Minibinder designs against an HTH hxlR-type domain-containing protein

The binder covered a surface of the HTH hxlR-type domain-containing protein that ran from a group of helices to a pair of strands and a proline-bearing loop. Nonpolar patches lay among charged side chains there, many of them lysines and arginines.

Target sequence: MKGLVFAANCPSRKILLTLTSRWSVLILVALRDQRLRFNELKKLIDGISEKMLAQTLKLLEQDGFIFRQDYAEVPPRVDYQLTDFGREASDRLFDLTDWLENNISQLLEQQPRSDLVL

Starting binder sequence: SDEEYEAIKARAKEEIAKNEKYQRLKKEYRETGDPEIGEEIKDIEFDYFVFAFDEAVEASGGEESLDAMLADVLKEDEEEEED

Folding the sequences together gives this model.
């Protein structure tokens, strides 16, 4: 059987929670086919705080989806890029965000309970 | 925690103050206002912050710190932005 994400104590469940968190999705999509420094990610991802970006990057690094390239310079210089698994996960997340962007108008028309209708 | 976050920033500021290139760029920015120099300054500041952040995580024993970070990340989905 596959699909252990329904088991609350499964490691796949914890990784799923990291991958689907608000900022992880955006970070992994942003790193498609490029390396970005911390400041570049912060500027690209509107609304993320320094603290949240640092925490999310560390979690993604520890789970093996990104790695930090240290150029061993003074002053220090680092950037982030996807690992092979990170690229695979990012491709799936990109498909989700792309689908959402292509369908957002239809989805908003179907919202029945918004107090502030757009 | 906010206290740990502020300590990390203070630690990064302590280390960056020792860097001669950073100090030269700060002086040049004051004299010219060149936005490209301003961006390079920010890149350096954030890279020092990243190293201080990693140092703090390693000092905290790793796994417990990672669990707390995950909890913070998941909880922020519910928090409102405040300035």
């Amino acid at each position: 059987m596959k699909g252990l994400v329904f088991a609350a104590n499964c490691p796949s469940r914890k990784i799923l929670l990291t991958l689907t968190s608000r900022w992880s999705v955006l970070i992994l999509v942003a790193l498609r086919d490029q390396r970005l420094r911390f400041n570049e990610l912060k500027k690209l991802i509107d609304g993320i705080s320094e603290k949240m970006l640092a925490q999310t990057l560390k979690l993604l690094e520890q789970d093996g989806f990104i790695f930090r390239q240290d150029y061993a310079e003074v002053p220090p210089r680092v950037d982030y890029q996807l690992t092979d698994f990170g690229r695979e996960a990012s491709d799936r997340l990109f498909d989700l965000t792309d689908w959402l962007e292509n369908n957002i108008s239809q989805l908003l028309e179907q919202q029945p309970r918004s107090d502030l209708v757009l | 925690s906010d206290e740990e976050y502020e300590a990390i920033k203070a630690r990064a500021k302590e280390e960056i103050a020792k860097n001669e290139k950073y100090q030269r760029l700060k002086k040049e920015y004051r004299e010219t206002g060149d936005p490209e120099i301003g961006e390079e300054i920010k890149d350096i500041e954030f890279d020092y912050f990243v190293f201080a952040f990693d140092e703090a995580v390693e000092a905290s024993g790793g796994e417990e710190s990672l669990d707390a970070m995950l909890a913070d990340v998941l909880k922020e989905d519910e928090e409102e932005e405040e300035d």

The 83-residue minibinder made most of its contacts through its third and fourth helices. Helix 3 reached from the target's Pro75 and Pro76 across Phe38 to Lys58, while helix 4 lay against the target's Lys14, Met52, Gln55 and Leu59. All structures and binding changes described here came from computational prediction, and none was measured. Each design was compared with the parent sequence, meaning the best one up to that point.

The first design combined N19D, in a binder loop touching the target's Pro75, with E76D in helix 4, where the glutamate hydrogen-bonded to the target's Trp23 and rested on Met52. Predicted affinity increased, and both mutations were carried forward. Asp19 stayed against Pro75. Asp76 kept the glutamate's partners and added a salt bridge and a backbone hydrogen bond with the target's Arg22. The shorter acid may have suited that arginine, although the gain could not be assigned to either mutation alone.

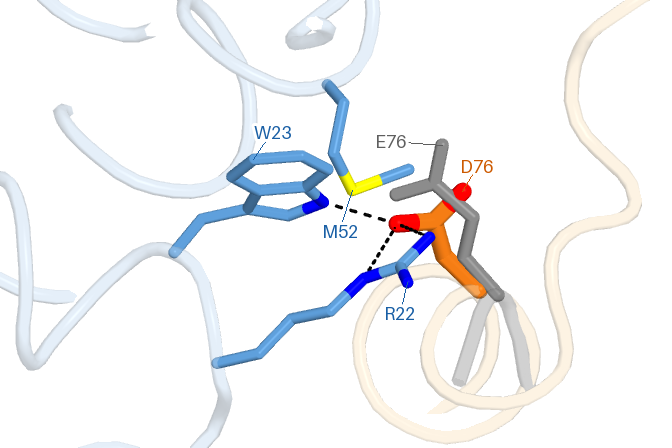
E76D beside the target's Arg22, Trp23 and Met52, with the old side chain in gray, the new one in orange and target residues in blue. These views use one predicted model apiece and draw its polar contacts as dashes; the text follows the consensus of the predictions, so the two can differ.

Next, S1G changed a terminal residue that only grazed the target's Lys51, and F46G removed a helix 3 ring lying against the target's Phe38, Asn39, Lys42 and Glu50. This design ranked better and became the parent sequence. Both glycines made only faint contact, but the binder's Asp47 now met the target's Arg77, and its Phe49 met Glu50. Removing a bulky ring from largely polar surroundings may have let the helix settle differently.

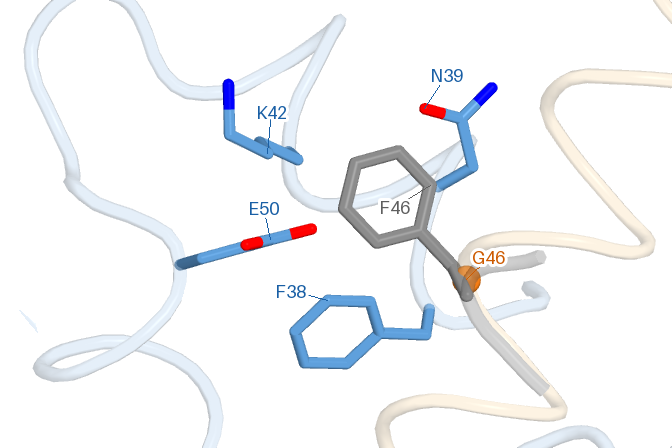
F46G with the target's Phe38, Asn39, Lys42 and Glu50.

D47Y replaced a helix 3 aspartate that formed a salt bridge with the target's Arg37, hydrogen-bonded to the Val78 backbone and lay along Pro76 and Arg77. With it came L70N, at a helix 4 leucine touching the target's Lys14 and Leu59. Predicted affinity decreased sharply. Tyr47 still touched Pro76 and Val78 but made neither polar interaction, while Asn70 left Lys14 and hydrogen-bonded to the target's Thr18. The loss of a charged anchor, of nonpolar packing or of both could have been responsible.

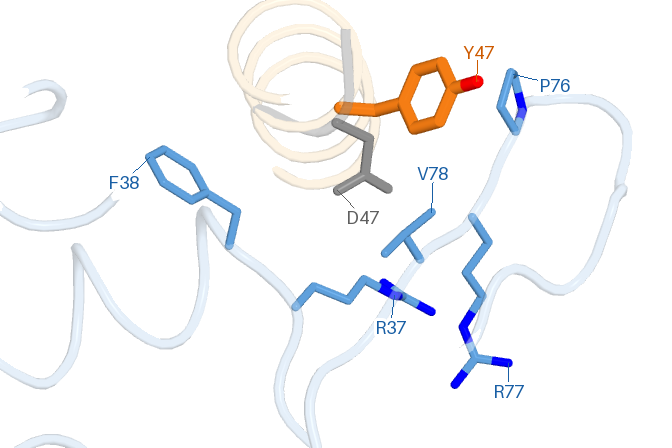
D47Y among the target's Arg37, Pro76, Arg77 and Val78.

Another design paired D19Y, beside the target's Pro75, with M69K, at a helix 4 methionine resting on the target's Gln55, Lys58 and Leu59. It ranked far worse. The binder could not be placed reliably, so its new contacts were unknown. A lysine near Lys58 and the nonpolar Leu59 was plausibly unfavorable, though the large tyrosine may also have mattered.

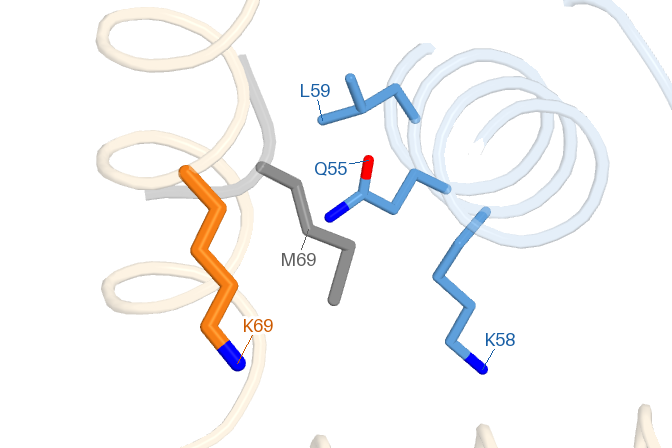
M69K with the target's Gln55, Lys58 and Leu59.

I44M altered a helix 3 contact with the target's Pro75, and D72H replaced a helix 4 aspartate hydrogen-bonded to the target's Gln55. The pair ranked worse than the parent sequence. Both new residues kept those partners, and His72 also reached the target's Lys51. However, the binder's Asp47 lost its contacts with Pro76 and Val78, including the backbone hydrogen bond, which suggested an indirect cost.

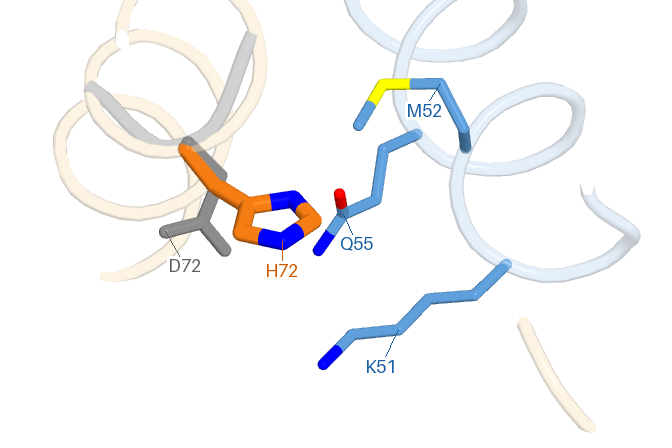
D72H near the target's Lys51, Met52 and Gln55.

G1Q, at the terminus that brushed the target's Lys51, was tried with K21M, where a helix 2 lysine leaned on the target's Pro75. Predicted affinity was essentially unchanged, and neither was kept. Gln1 remained peripheral and Met21 still met the proline, a contact that probably needed only the nonpolar stem of either side chain.

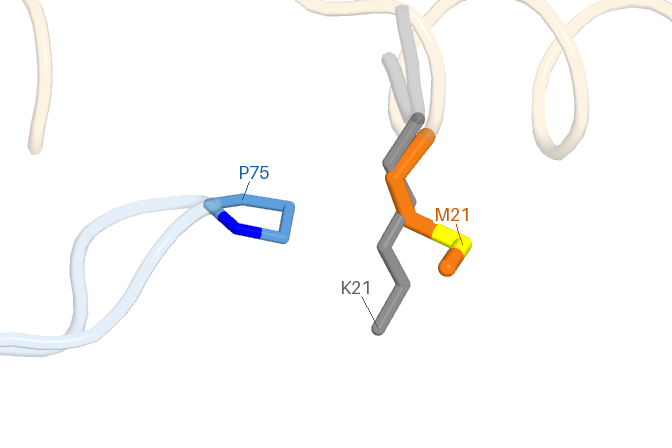
K21M next to the target's Pro75.

D19L changed the loop residue facing the target's Pro75, while F53L replaced a helix 3 ring spanning the target's Ala54, Gln55 and Lys58. A large decrease in predicted affinity followed. Leu19 kept the proline contact, but Leu53 reached only Ala54, and the binder's Tyr5 lost its hydrogen bond to the target's Glu50. Leucine may have been too small to cover this stretch of target helix.

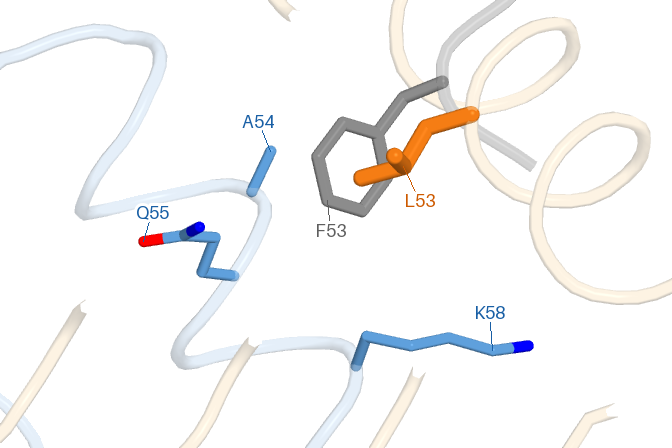
F53L facing the target's Ala54, Gln55 and Lys58.

The same D19L mutation near Pro75 was then combined with F53K, putting a charge in place of the ring on the target's Ala54, Gln55 and Lys58. This design also ranked far worse, and no dependable binding arrangement emerged. Lysine offered no flat surface and might have repelled Lys58. Because both Phe53 replacements came with D19L, the two positions' effects could not be separated.

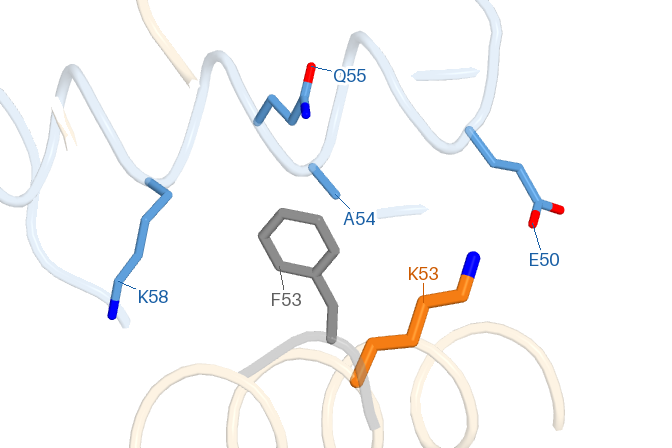
F53K with the target's Glu50, Ala54, Gln55 and Lys58.

F51E replaced a helix 3 ring touching the target's Asp70, Pro76 and Val78, and V73H replaced a helix 4 valine on the target's Met52 and Leu59. The ranking hardly moved, so the parent sequence stood. Glu51 retained Pro76 but sat near the like-charged Asp70, and His73 kept both of the valine's partners. The binder's Asp76 lost its salt bridge to Arg22. Both mutated sites appeared to tolerate polar residues, unless opposing effects cancelled.

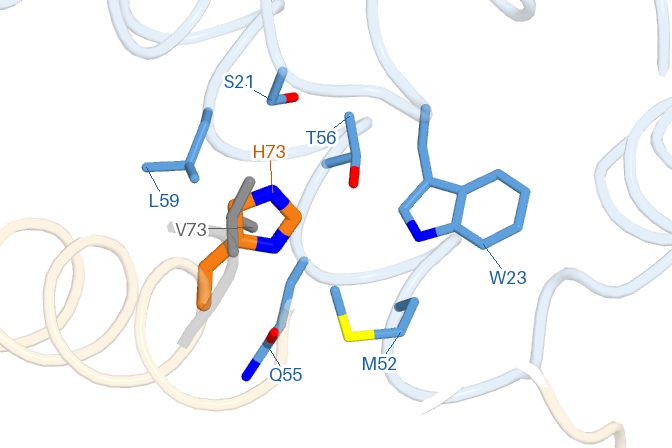
V73H among the target's Trp23, Met52, Gln55 and Leu59.

I16V shortened a helix 1 residue with no persistent target contact, and L66A trimmed a helix 4 leucine lying on the target's Lys58 and Gln62. Predicted affinity held level. Ala66 only skimmed Leu59 and Gln62, while the binder's Tyr48 picked up the target's Pro75. A large side chain at position 66 seemed dispensable.

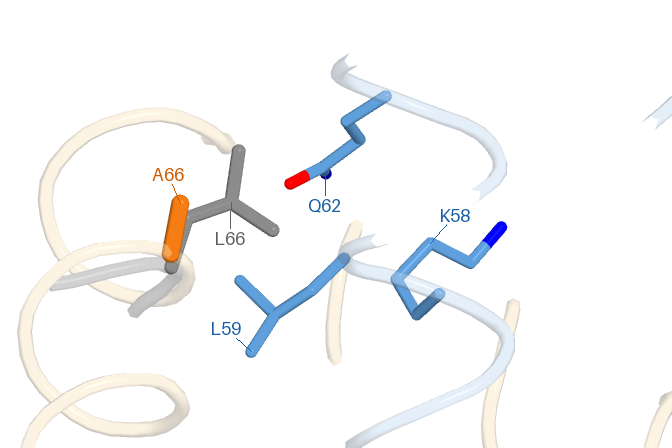
L66A near the target's Lys58, Leu59 and Gln62.

K42V in helix 3 and E80S in the binder's tail changed residues in marginal contact with the target's Asn39 and Arg22, respectively. The design ranked about the same and was not kept. Val42 settled against Asn39 and Ser80 hydrogen-bonded to Arg22, but the binder's Asp43 lost its hydrogen bond to Asn39, perhaps an even exchange.

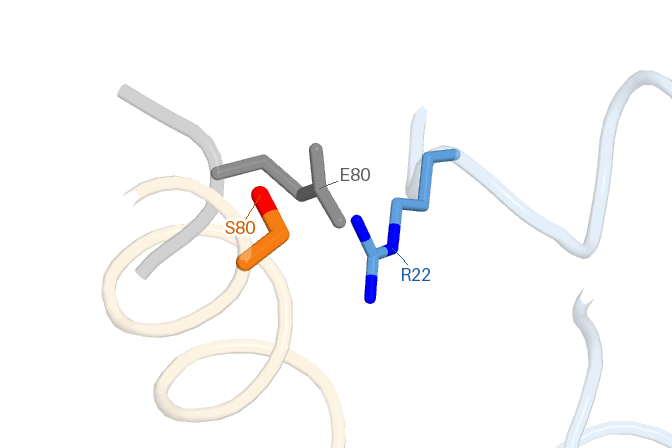
E80S beside the target's Arg22.

Y5A removed a helix 1 tyrosine that hydrogen-bonded to the target's Glu50 and touched Lys51. It came with M69I, at the methionine on the target's Gln55, Lys58 and Leu59. Predicted affinity increased, and both entered the parent sequence. Ala5 still touched Lys51, and new salt bridges joined the binder's Glu4 to Lys51 and its Lys9 to Glu50. Ile69 kept Gln55 and Leu59. Removing the ring may have let the charged neighbors pair up, and the branched isoleucine may also have fitted well.

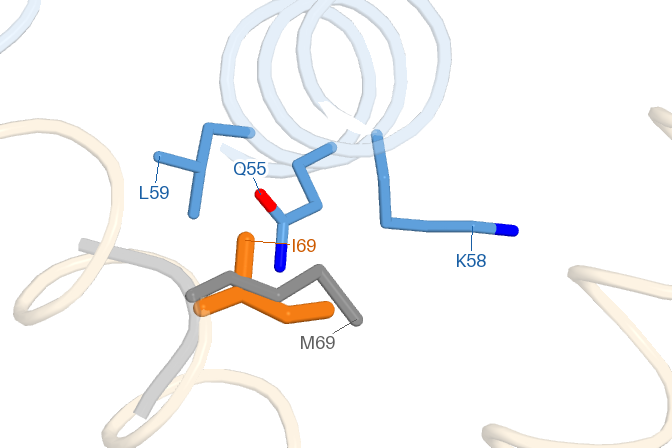
M69I against the target's Gln55, Lys58 and Leu59.

F49L replaced a helix 3 ring contacting the target's Phe38, Glu50 and Lys51, while D76E lengthened the acid engaged with the target's Arg22, Trp23 and Met52. The result ranked worse. Leu49 no longer reached Lys51, the binder's Glu4 lost its salt bridge to that lysine, and Glu76 retained only Met52. Losses at either site could have explained the decline.

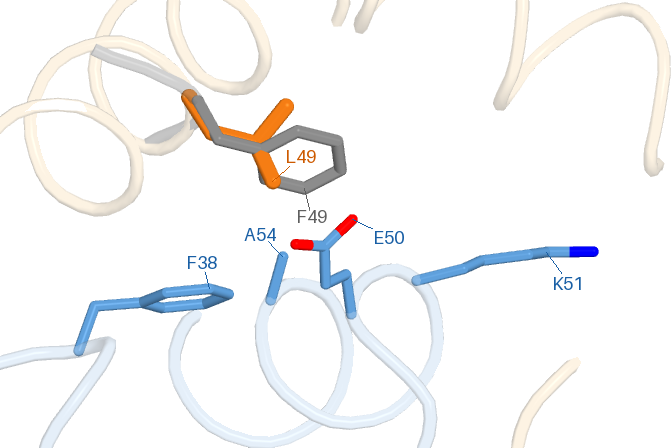
F49L with the target's Phe38, Glu50, Lys51 and Ala54.

L70Y enlarged the leucine resting on the target's Lys14 and Leu59, and E81A changed a tail residue with no lasting contact. There was no appreciable change in predicted affinity. Tyr70 kept both partners, although the binder's Asp67 lost its salt bridge to Lys14 and its Val73 left the target's Met52. The site apparently had room for a ring without rewarding it.

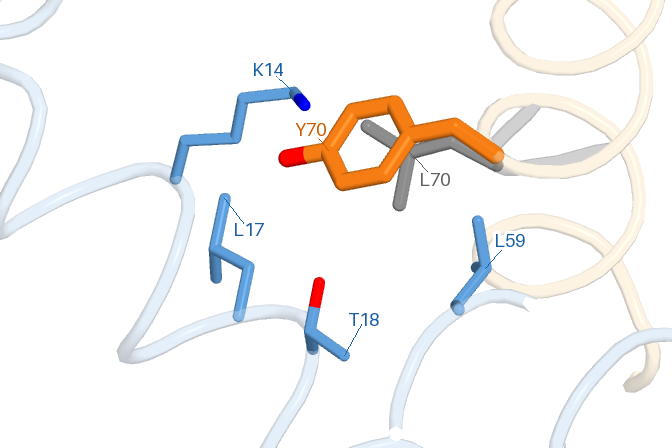
L70Y among the target's Lys14, Leu17, Thr18 and Leu59.

L70Y, at the same Lys14 and Leu59 contact, was next paired with D76E, at the aspartate held by the target's Arg22, Trp23 and Met52. This design ranked level with the parent sequence. Tyr70 behaved as before, and Glu76 kept only a glancing contact with Arg22. The Asp76 network therefore seemed less important than it looked, which pointed toward F49L in the earlier pairing with D76E.

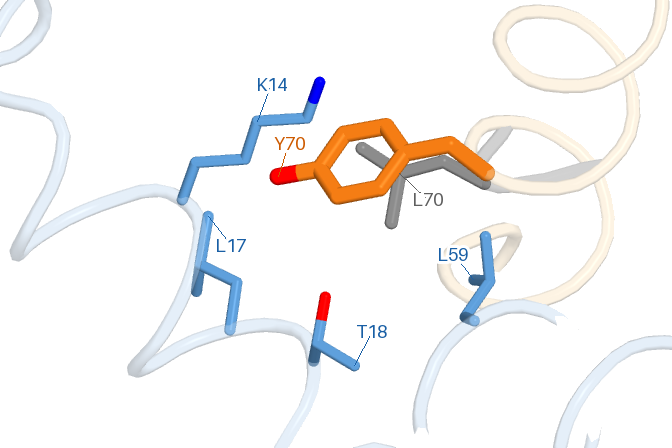
L70Y, from the design with D76E, beside the target's Lys14, Leu17, Thr18 and Leu59.

D19N restored the original amide beside the target's Pro75, and I69L reshaped the residue touching the target's Gln55 and Leu59. Predicted affinity decreased. Both kept their partners and Leu69 added Lys58, but packing was lost between the binder's Glu4 and the target's Lys51, and between its Asp47 and Pro76. These contacts did not clearly explain the result.

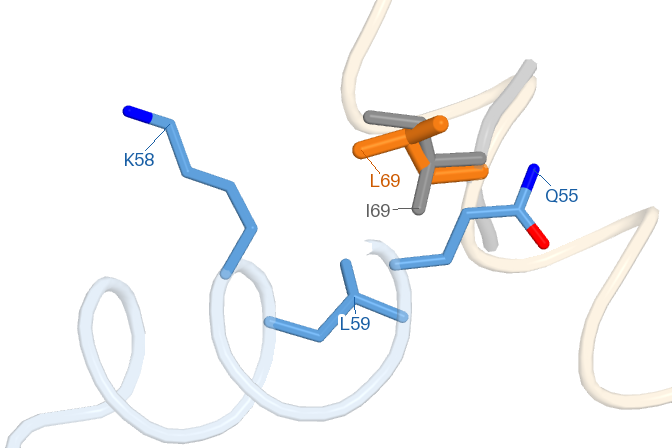
I69L facing the target's Gln55, Lys58 and Leu59.

L66I and L70Y changed two helix 4 leucines, the first on the target's Lys58 and Gln62 and the second on its Lys14 and Leu59. The ranking stayed much the same. Ile66 kept only Lys58, and Tyr70 added a hydrogen bond to the target's Asp63. That bond may have been offset by the renewed loss of contacts made by the binder's Asp67 and Val73.

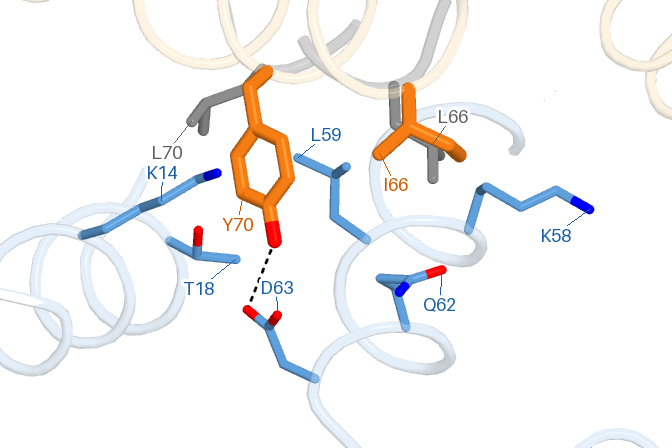
L70Y and L66I with the target's Lys14, Lys58, Leu59, Gln62 and Asp63.

F49L, at the ring on the target's Phe38, Glu50 and Lys51, was also combined with L70Y, at the leucine on its Lys14 and Leu59. Predicted affinity decreased steeply. Tyr70 gained a hydrogen bond to the Lys14 backbone, but the binder's Leu49 and Glu4 again lost hold of Lys51. Since the other L70Y designs had been neutral, F49L was the likelier cause, possibly aggravated by the tyrosine.

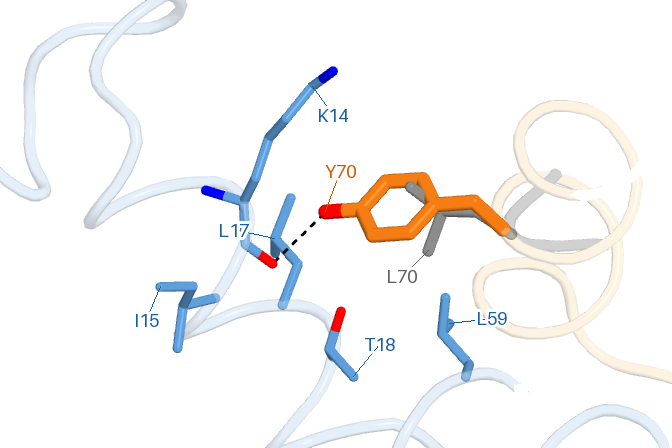
L70Y, from the design with F49L, near the target's Lys14, Ile15, Thr18 and Leu59.

The best design overall was the one that introduced Y5A and M69I, on top of N19D, E76D, S1G and F46G. It ranked far better than the starting binder, and its interface was predicted with confidence.

Final binder sequence: GDEEAEAIKARAKEEIAKDEKYQRLKKEYRETGDPEIGEEIKDIEGDYFVFAFDEAVEASGGEESLDAILADVLKDDEEEEED

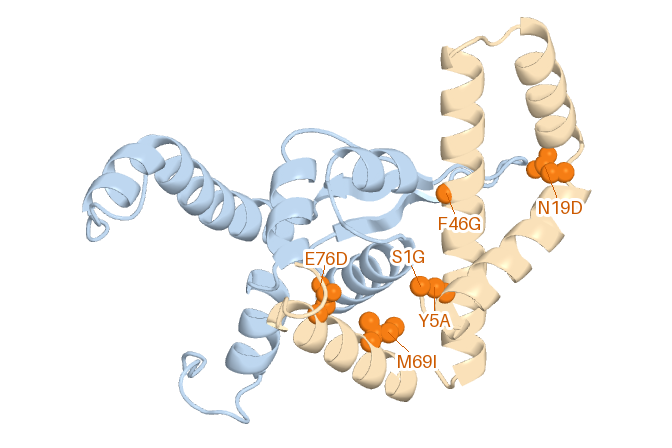
The whole final complex, with the target in pale blue, the binder in pale orange and side chains that differ from the start as orange spheres.

Although mutations always came in pairs, the predictions pointed to helix 3 as the center of the interface. They favored phenylalanine at binder position 49, reaching from the target's Phe38 to Lys51, and at 53, covering Ala54, Gln55 and Lys58. They also favored aspartate at 47, facing the target's Arg37 and the Val78 backbone. On helix 4, the best design placed a nonpolar isoleucine at 69 against the target's Leu59. Around this center, the predictions favored small residues at binder positions 5 and 46, and complementary charges for the target's Glu50 and Lys51. Aspartate at binder position 19 was also preferred, for reasons the contacts did not reveal.

Binder positions 21, 42, 51, 66, 73 and the tail appeared more permissive, and position 70 accepted leucine or tyrosine. The changes to avoid, as far as the predictions showed, were shrinking the rings at 49 or 53, putting lysine at 53 or 69 near the target's Lys58, and replacing the aspartates at 19 or 47. L70N and the pairing of I44M with D72H also remained suspect.